# Minibinder edits against a type-4 uracil-DNA glycosylase

The target was a type-4 uracil-DNA glycosylase from Fusobacteriia.

Target sequence: MELWKELEFEIKHCSKCNLHFNRKIPVIGEGDINTPIMFVGEAPGAEEDVIGKPFVGKSGGLFTKIFNSVNLSREDVYITNIVKCHPKDNKNPEDDEIKMCSQYLETQIALINPKIIVTVGLISTKWFLKEKANIGITKLRGKIFNWEGDIKVIPIFHPSYLLRNQSTTQGSPKWNTWQDMKLIKNEYEKLKNRD

Starting binder sequence: EKYFAIFEKFPDFGEFFDFFLELLEKADDDEEVFLIHLFILEFLRYVGRDFNKKKYYEKLKKVLEKNEKKYSSKTKNIAKIALRKLR

Here is the predicted structure of the unmutated complex.
């Protein structure tokens, strides 16, 4: 409890990388810190930067709908990003910015101790899976990978990709994401019932 | 930040990391081992890229291989995360 609050204080007041010059407020994360499942995206967007919560912009709205489609609540999991500060003009964060900021993510993972980390989008997936992610998110999504210790990683498409690919037919990005979320919901129920 | 005041008293960061390894060898309580690894993660955020990661990766790896069967899942996980950061 106290260690978590100390981490939040460090993130809230961080100025270690260039992202802090442009962001309004750091986006630490949201949800249940005792959860078996974390969702980890790339970076806060413009609307997240104002509100201070992850996944609340246009793609965040779709993200919430995706949760609801499988009867999973955002409050049942912990949601965060690789970097905590909004990049200027929604650019991808630079490698050095990721290296500096992802150190907070490592501590978040250690303190929450999830069994499953769902990586949202390719950048998050590459941070966790490194060279294994070279085959691309389309081939990785919906599969379960070993990470460190007993932690598993499940990649899914980023909602921004789904906004650009609205079809719901079988095999479409939205259809595949729905399949992935059903898998994730089933894993959540197994872990929740085990304690 | 608060924990780093101690680091200024050591003449080099390697000595301080060796101190963490000594604490890990003496620890007999899983919560104590977890906290030592948390301090290692905090330390590694502080020292940056000039620290001799390869040397201390091997040292920490040996400590983990010797002791990991005793560790809880949570403590093993943070130990693996710390080791990954040195890689």
């Amino acid at each position: 409890m106290e260690l978590w609050k100390e981490l939040e204080f460090e993130i809230k007041h961080c100025s270690k990388c260039n992202l802090h010059f442009n962001r309004k407020i750091p986006v630490i994360g949201e949800g249940d810190i005792n959860t078996p499942i974390m969702f980890v995206g790339e970076a806060p967007g413009a609307e997240e930067d104002v509100i201070g919560k992850p996944f609340v912009g246009k793609s965040g709205g779709l993200f919430t709908k995706i949760f609801n489609s499988v009867n999973l609540s955002r409050e049942d999991v912990y949601i965060t990003n690789i970097v905590k500060c909004h990049p200027k003009d929604n650019k991808n964060p630079e490698d050095d910015e990721i290296k500096m900021c992802s150190q907070y993510l490592e501590t978040q993972i250690a303190l929450i101790n999830p069994k499953i980390i769902v990586t949202v989008g390719l950048i998050s997936t590459k941070w966790f899976l490194k060279e294994k992610a070279n085959i691309g998110i389309t081939k990785l999504r919906g599969k379960i990978f070993n990470w460190e210790g007993d932690i598993k990683v499940i990649p899914i498409f980023h909602p921004s990709y789904l906004l650009r690919n609205q079809s719901t037919t079988q095999g479409s990005p939205k259809w595949n994401t729905w399949q992935d979320m059903k898998l994730i919901k089933n894993e959540y129920e197994k872990l929740k019932n085990r304690d | 930040e608060k924990y780093f005041a101690i680091f200024e008293k050591f003449p080099d960061f390697g000595e301080f990391f060796d101190f963490f390894l000594e604490l890990l060898e003496k620890a007999d309580d899983d919560e104590e081992v977890f906290l030592i690894h948390l301090f290692i993660l905090e330390f590694l955020r502080y020292v940056g890229r000039d620290f001799n990661k390869k040397k201390y990766y091997e040292k920490l790896k040996k400590v983990l291989e010797k002791n990991e069967k005793k560790y809880s899942s949570k403590t093993k996980n943070i130990a693996k995360i710390a080791l990954r950061k040195l890689r």

All structures and binding outcomes below were computational predictions, and none was measured.

## 1. Arg84Gln

Arg84Gln came out far behind the parent, the starting binder, in the prediction. In binder helix 5, Arg84 had formed a salt bridge with target Glu148, hydrogen-bonded to the Trp127 backbone and packed against Trp147 and Glu148. Glutamine, shorter and neutral, probably could not do the same, and the mutant had no reliable docked model.

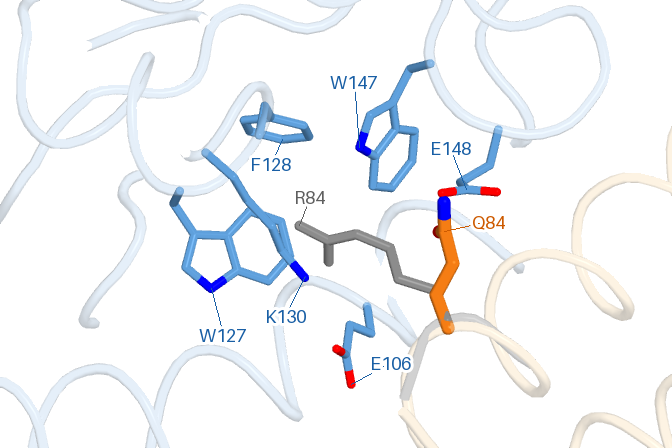
Arg84Gln overlaid on the parent's pose near target Trp127, Trp147 and Glu148, with the old side chain gray, the new one orange and target residues blue. Here and below, any dashes link polar atoms that lie close in one sampled model; the text goes by what most predictions agree on, which may be fewer bonds.

## 2. Arg84Leu

By the score, Arg84Leu was inferior to the parent. Leucine still packed against target Trp147, and binder Ile81 gained contact with Ala110, but the salt bridge and backbone hydrogen bond disappeared. Hydrophobic packing apparently could not replace them.

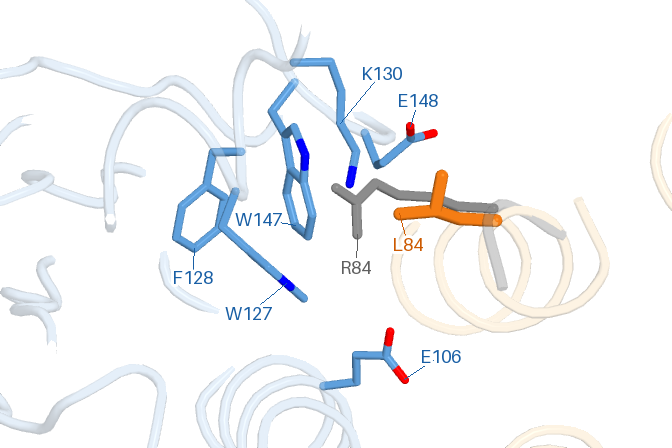
Arg84Leu beside target Trp127, Trp147 and Glu148.

## 3. Ile81Val

Ile81Val was predicted to be severely damaging, and its position on the target became uncertain. In helix 5, Ile81 had nestled against target Glu106, Ile109 and Trp147. Valine is just one carbon smaller, which suggested that this patch needed a close fit.

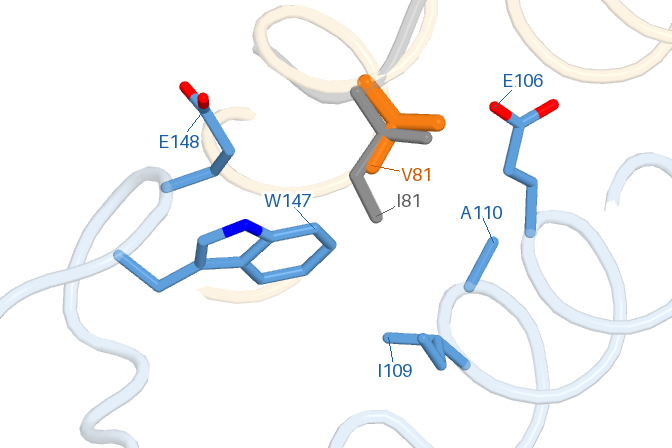
Ile81Val overlaid on the parent's pose near target Glu106, Ile109 and Trp147.

## 4. Ser73Tyr

The prediction put Ser73Tyr far behind the parent, with no dependable binding mode. Ser73, also in helix 5, had hydrogen-bonded to the target loop residues Lys115 and Asp150. Tyrosine carries its hydroxyl beyond a bulky ring, probably too far out to make those bonds.

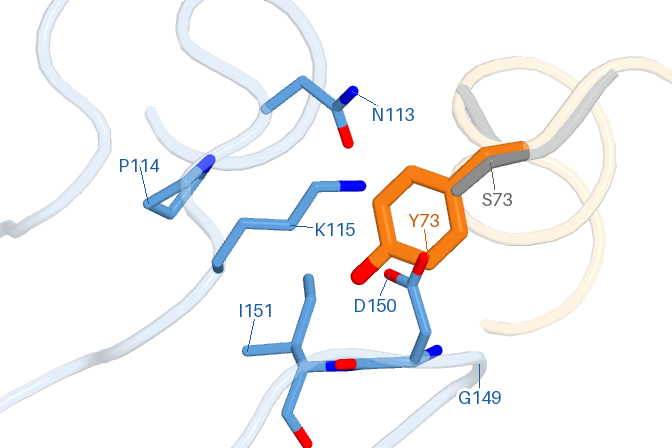
Ser73Tyr overlaid on the parent's pose near target Lys115 and Asp150.

## 5. Ile81Arg

Ile81Arg was greatly inferior by the score and could not be placed with confidence. Despite the nearby acid of target Glu106, a long charged side chain seemed a poor substitute for isoleucine against hydrophobic Ile109 and Trp147.

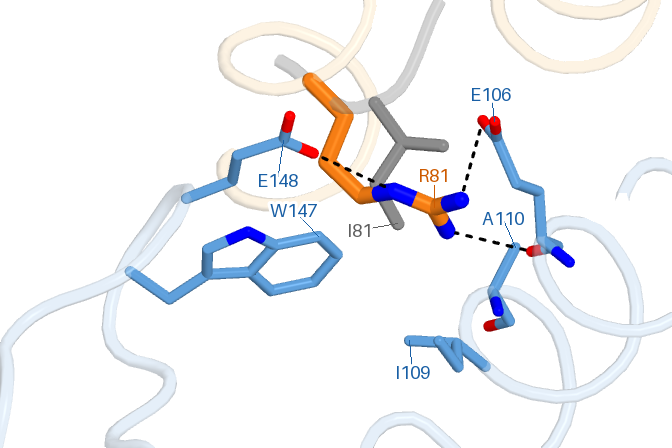
Ile81Arg among target Glu106, Ile109 and Trp147.

## 6. Arg45His

Arg45His was predicted to be tolerated, finishing about level with the parent, and was not kept. In helix 3, Arg45 had made a salt bridge with target Glu10, packed on Gln103 and hydrogen-bonded to Thr107. Histidine retained only the packing but bonded to Glu106. Binder Glu42 took over the bond to Thr107, and binder Leu41 met target Glu106. These new contacts may have offset the lost salt bridge.

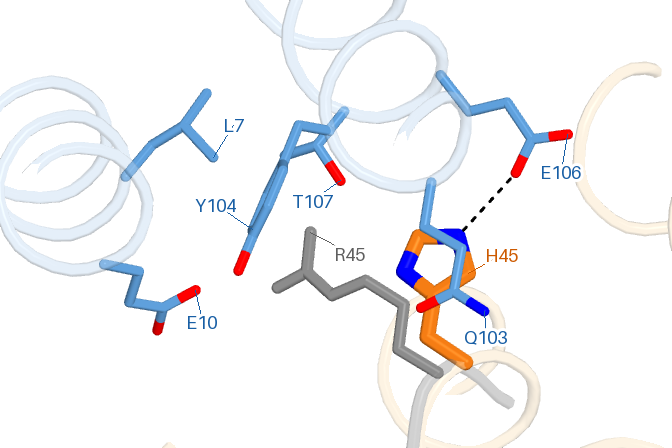
Arg45His near target Glu10, Gln103, Glu106 and Thr107.

## 7. Arg84Asn

Arg84Asn came out behind in the prediction. Of arginine's contacts, asparagine kept only the packing against target Glu148, and binder Arg87 also lost its salt bridge to that residue. Polarity without arginine's reach and charge appeared insufficient.

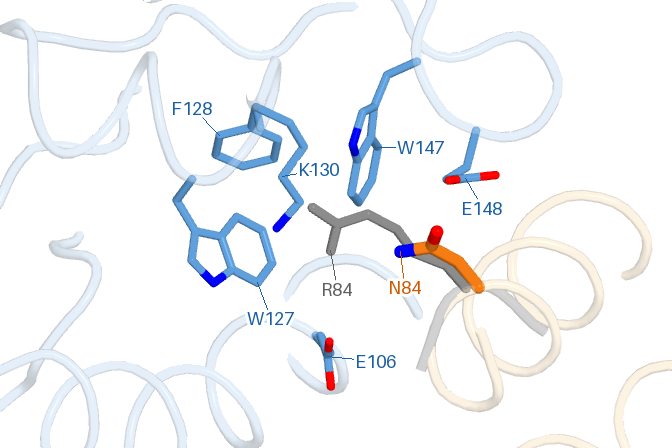
Arg84Asn beside target Trp127, Trp147 and Glu148.

## 8. Arg45Leu

Arg45Leu was predicted to be highly damaging and left the binder without a trustworthy pose. Unlike arginine or histidine, leucine offers no side-chain hydrogen bonds, a likely handicap among target Glu10, Gln103 and Thr107.

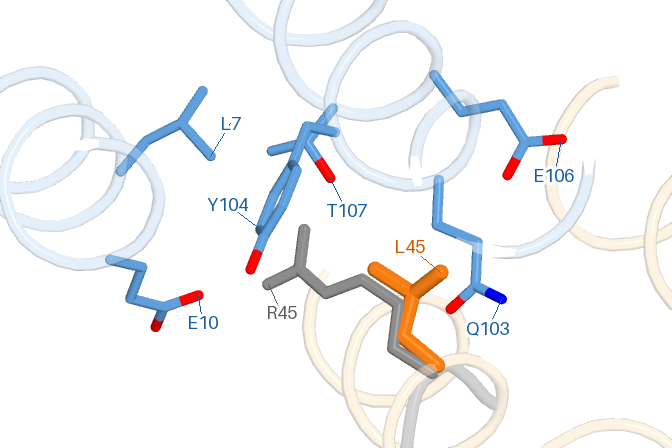
Arg45Leu overlaid on the parent's pose near target Glu10, Gln103 and Thr107.

## 9. Lys85Arg

Lys85Arg came out far ahead in the prediction and became the parent. In helix 5, lysine had packed on target Gln103 and formed a salt bridge with Glu106. Arginine preserved both, adding a hydrogen bond to Gln103 and packing against Glu106. Binder Arg84 gained its own salt bridge to target Glu106 and packed on Trp127, although binder Arg45 lost its bond to Thr107. Arginine's broad guanidinium group probably helped by engaging an amide and a carboxylate together.

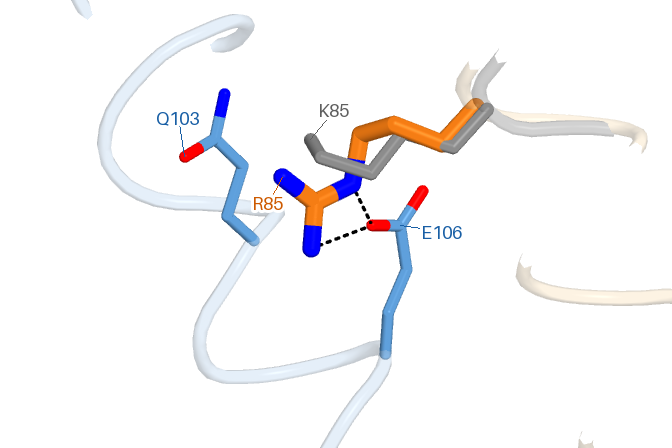
Lys85Arg beside target Gln103 and Glu106.

## 10. Ala79Met

By the score, Ala79Met was on a par with the new parent and was not adopted. Neither side chain at this helix 5 position made lasting contact with the target. Binder Arg45 gained hydrogen bonds to target Lys16 and Thr107, while binder Arg84 lost its salt bridge to Glu106, with little net effect.

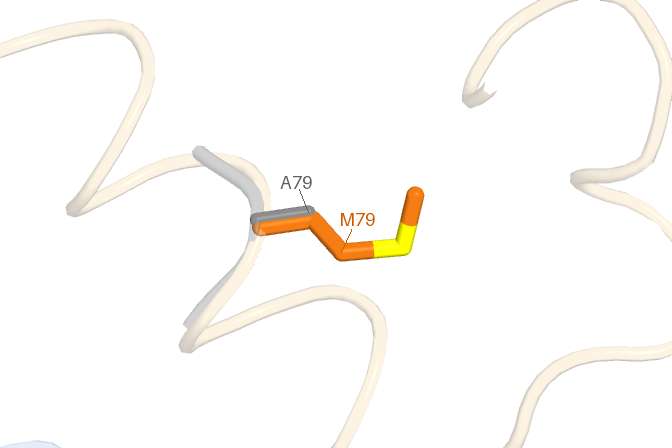
Ala79Met, with no target residue near enough to draw.

## 11. Arg84Gln

Repeated on the parent carrying Arg85, Arg84Gln was again predicted to be severely damaging. Glutamine merely packed against target Glu148, giving up the salt bridges to Glu106 and Glu148 and the contacts with Trp127 and Trp147. Neighboring binder Arg85 evidently could not compensate. The contacts did not explain why glutamine suffered a larger setback than leucine or asparagine had.

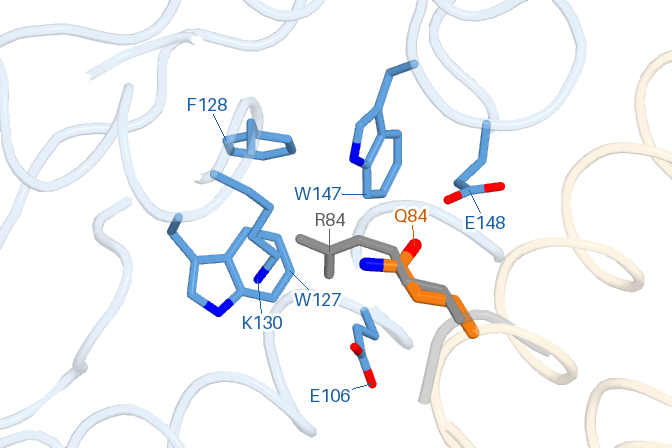
Arg84Gln near target Glu106, Trp127, Trp147 and Glu148.

## 12. Arg45Glu

The Arg45Glu mutant was inferior by the score. Glutamate formed a salt bridge with target Lys16 and still packed on Gln103, but lost the contacts arginine made with Tyr104 in this parent. Attraction to target Glu10 also became a like-charge encounter, which probably outweighed the gain at Lys16.

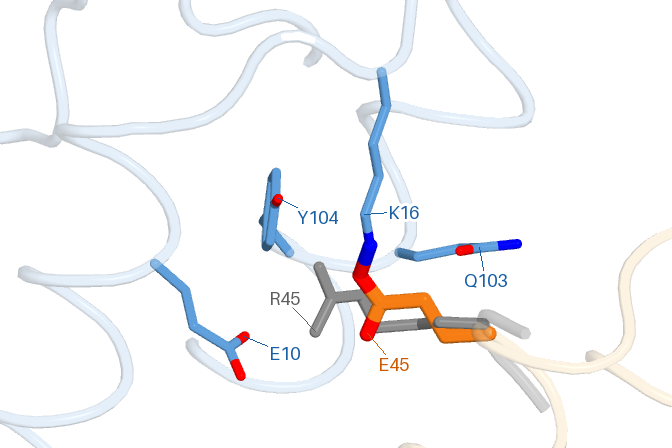
Arg45Glu among target Glu10, Lys16, Gln103 and Tyr104.

## 13. Lys80Met

Lys80Met was predicted to be tolerated, with no clear change, and the parent stayed. This helix 5 position traded packing on target Gly149 for packing on Glu148. Lysine had made no salt bridge, so its charge was probably dispensable.

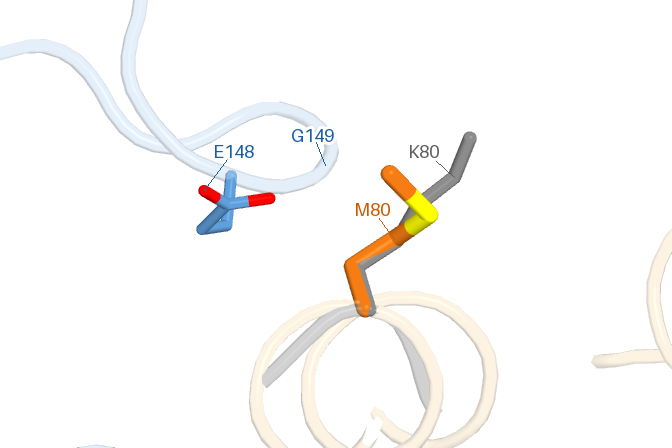
Lys80Met beside target Glu148 and Gly149.

## 14. Leu35Ala

Leu35Ala came out roughly even in the prediction and was not retained. In helix 3, leucine had only grazed target Leu3, so alanine presumably gave up little by losing that contact. The contacts of binder Arg45 and Arg84 shifted as they had with Ala79Met.

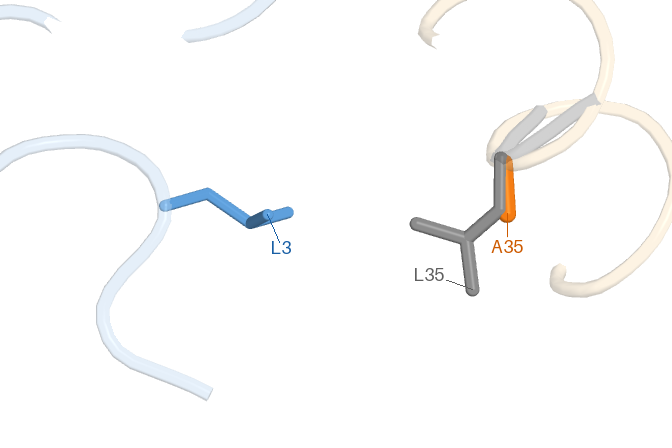
Leu35Ala near target Leu3.

## 15. Lys2Ser

Lys2Ser was predicted to be advantageous and was carried forward. Neither lysine nor serine in the binder's N-terminal loop held a contact with the target. Binder Arg45 gained a backbone hydrogen bond to target Lys16, but that bond had also appeared in neutral mutants, so the contacts left the improvement unexplained.

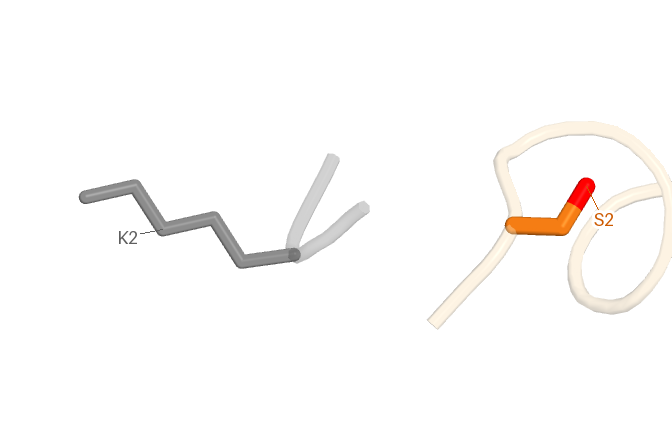
Lys2Ser with the parent overlaid on the new pose, and no target residue near enough to draw.

## Final design and the target's preferences

The best design, Lys2Ser/Lys85Arg, came out far ahead of the starting binder in the prediction, with a confidently modelled interface.

Final binder sequence: ESYFAIFEKFPDFGEFFDFFLELLEKADDDEEVFLIHLFILEFLRYVGRDFNKKKYYEKLKKVLEKNEKKYSSKTKNIAKIALRRLR

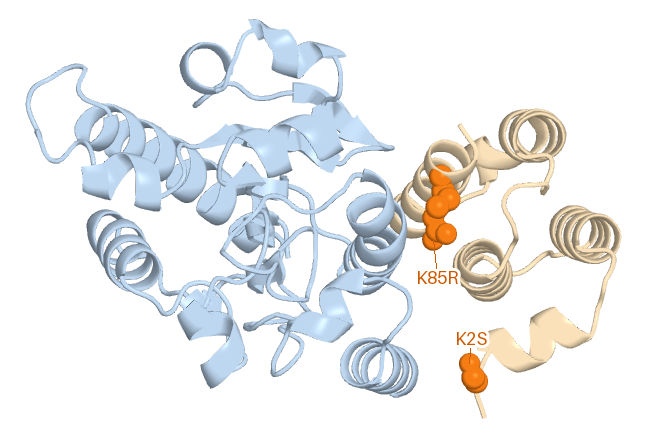
The final complex, with the target pale blue, the binder pale orange and the side chains of Lys2Ser/Lys85Arg as orange spheres.

The predictions favored an interface centered on binder helix 5. It did best with arginines at 84 and 85 facing target Glu106, Glu148 and Gln103, isoleucine at 81 against Ile109 and Trp147, and a small hydrogen-bonding serine at 73 beside Lys115 and Asp150. In helix 3, position 45 suited a polar side chain compatible with target Glu10, either arginine or histidine.

Other modelled contacts went untested, including binder Asn77 bonding to target Asn113 and Asp150, and binder Phe34 and Leu38 packing on target Leu111. Binder positions 35, 79 and 80 accepted the edits tried, while serine at 2 was favored for unclear reasons.

The predictions argued against shorter neutral residues at binder position 84, a smaller or charged residue at 81, a bulky ring at 73, and leucine or glutamate at 45.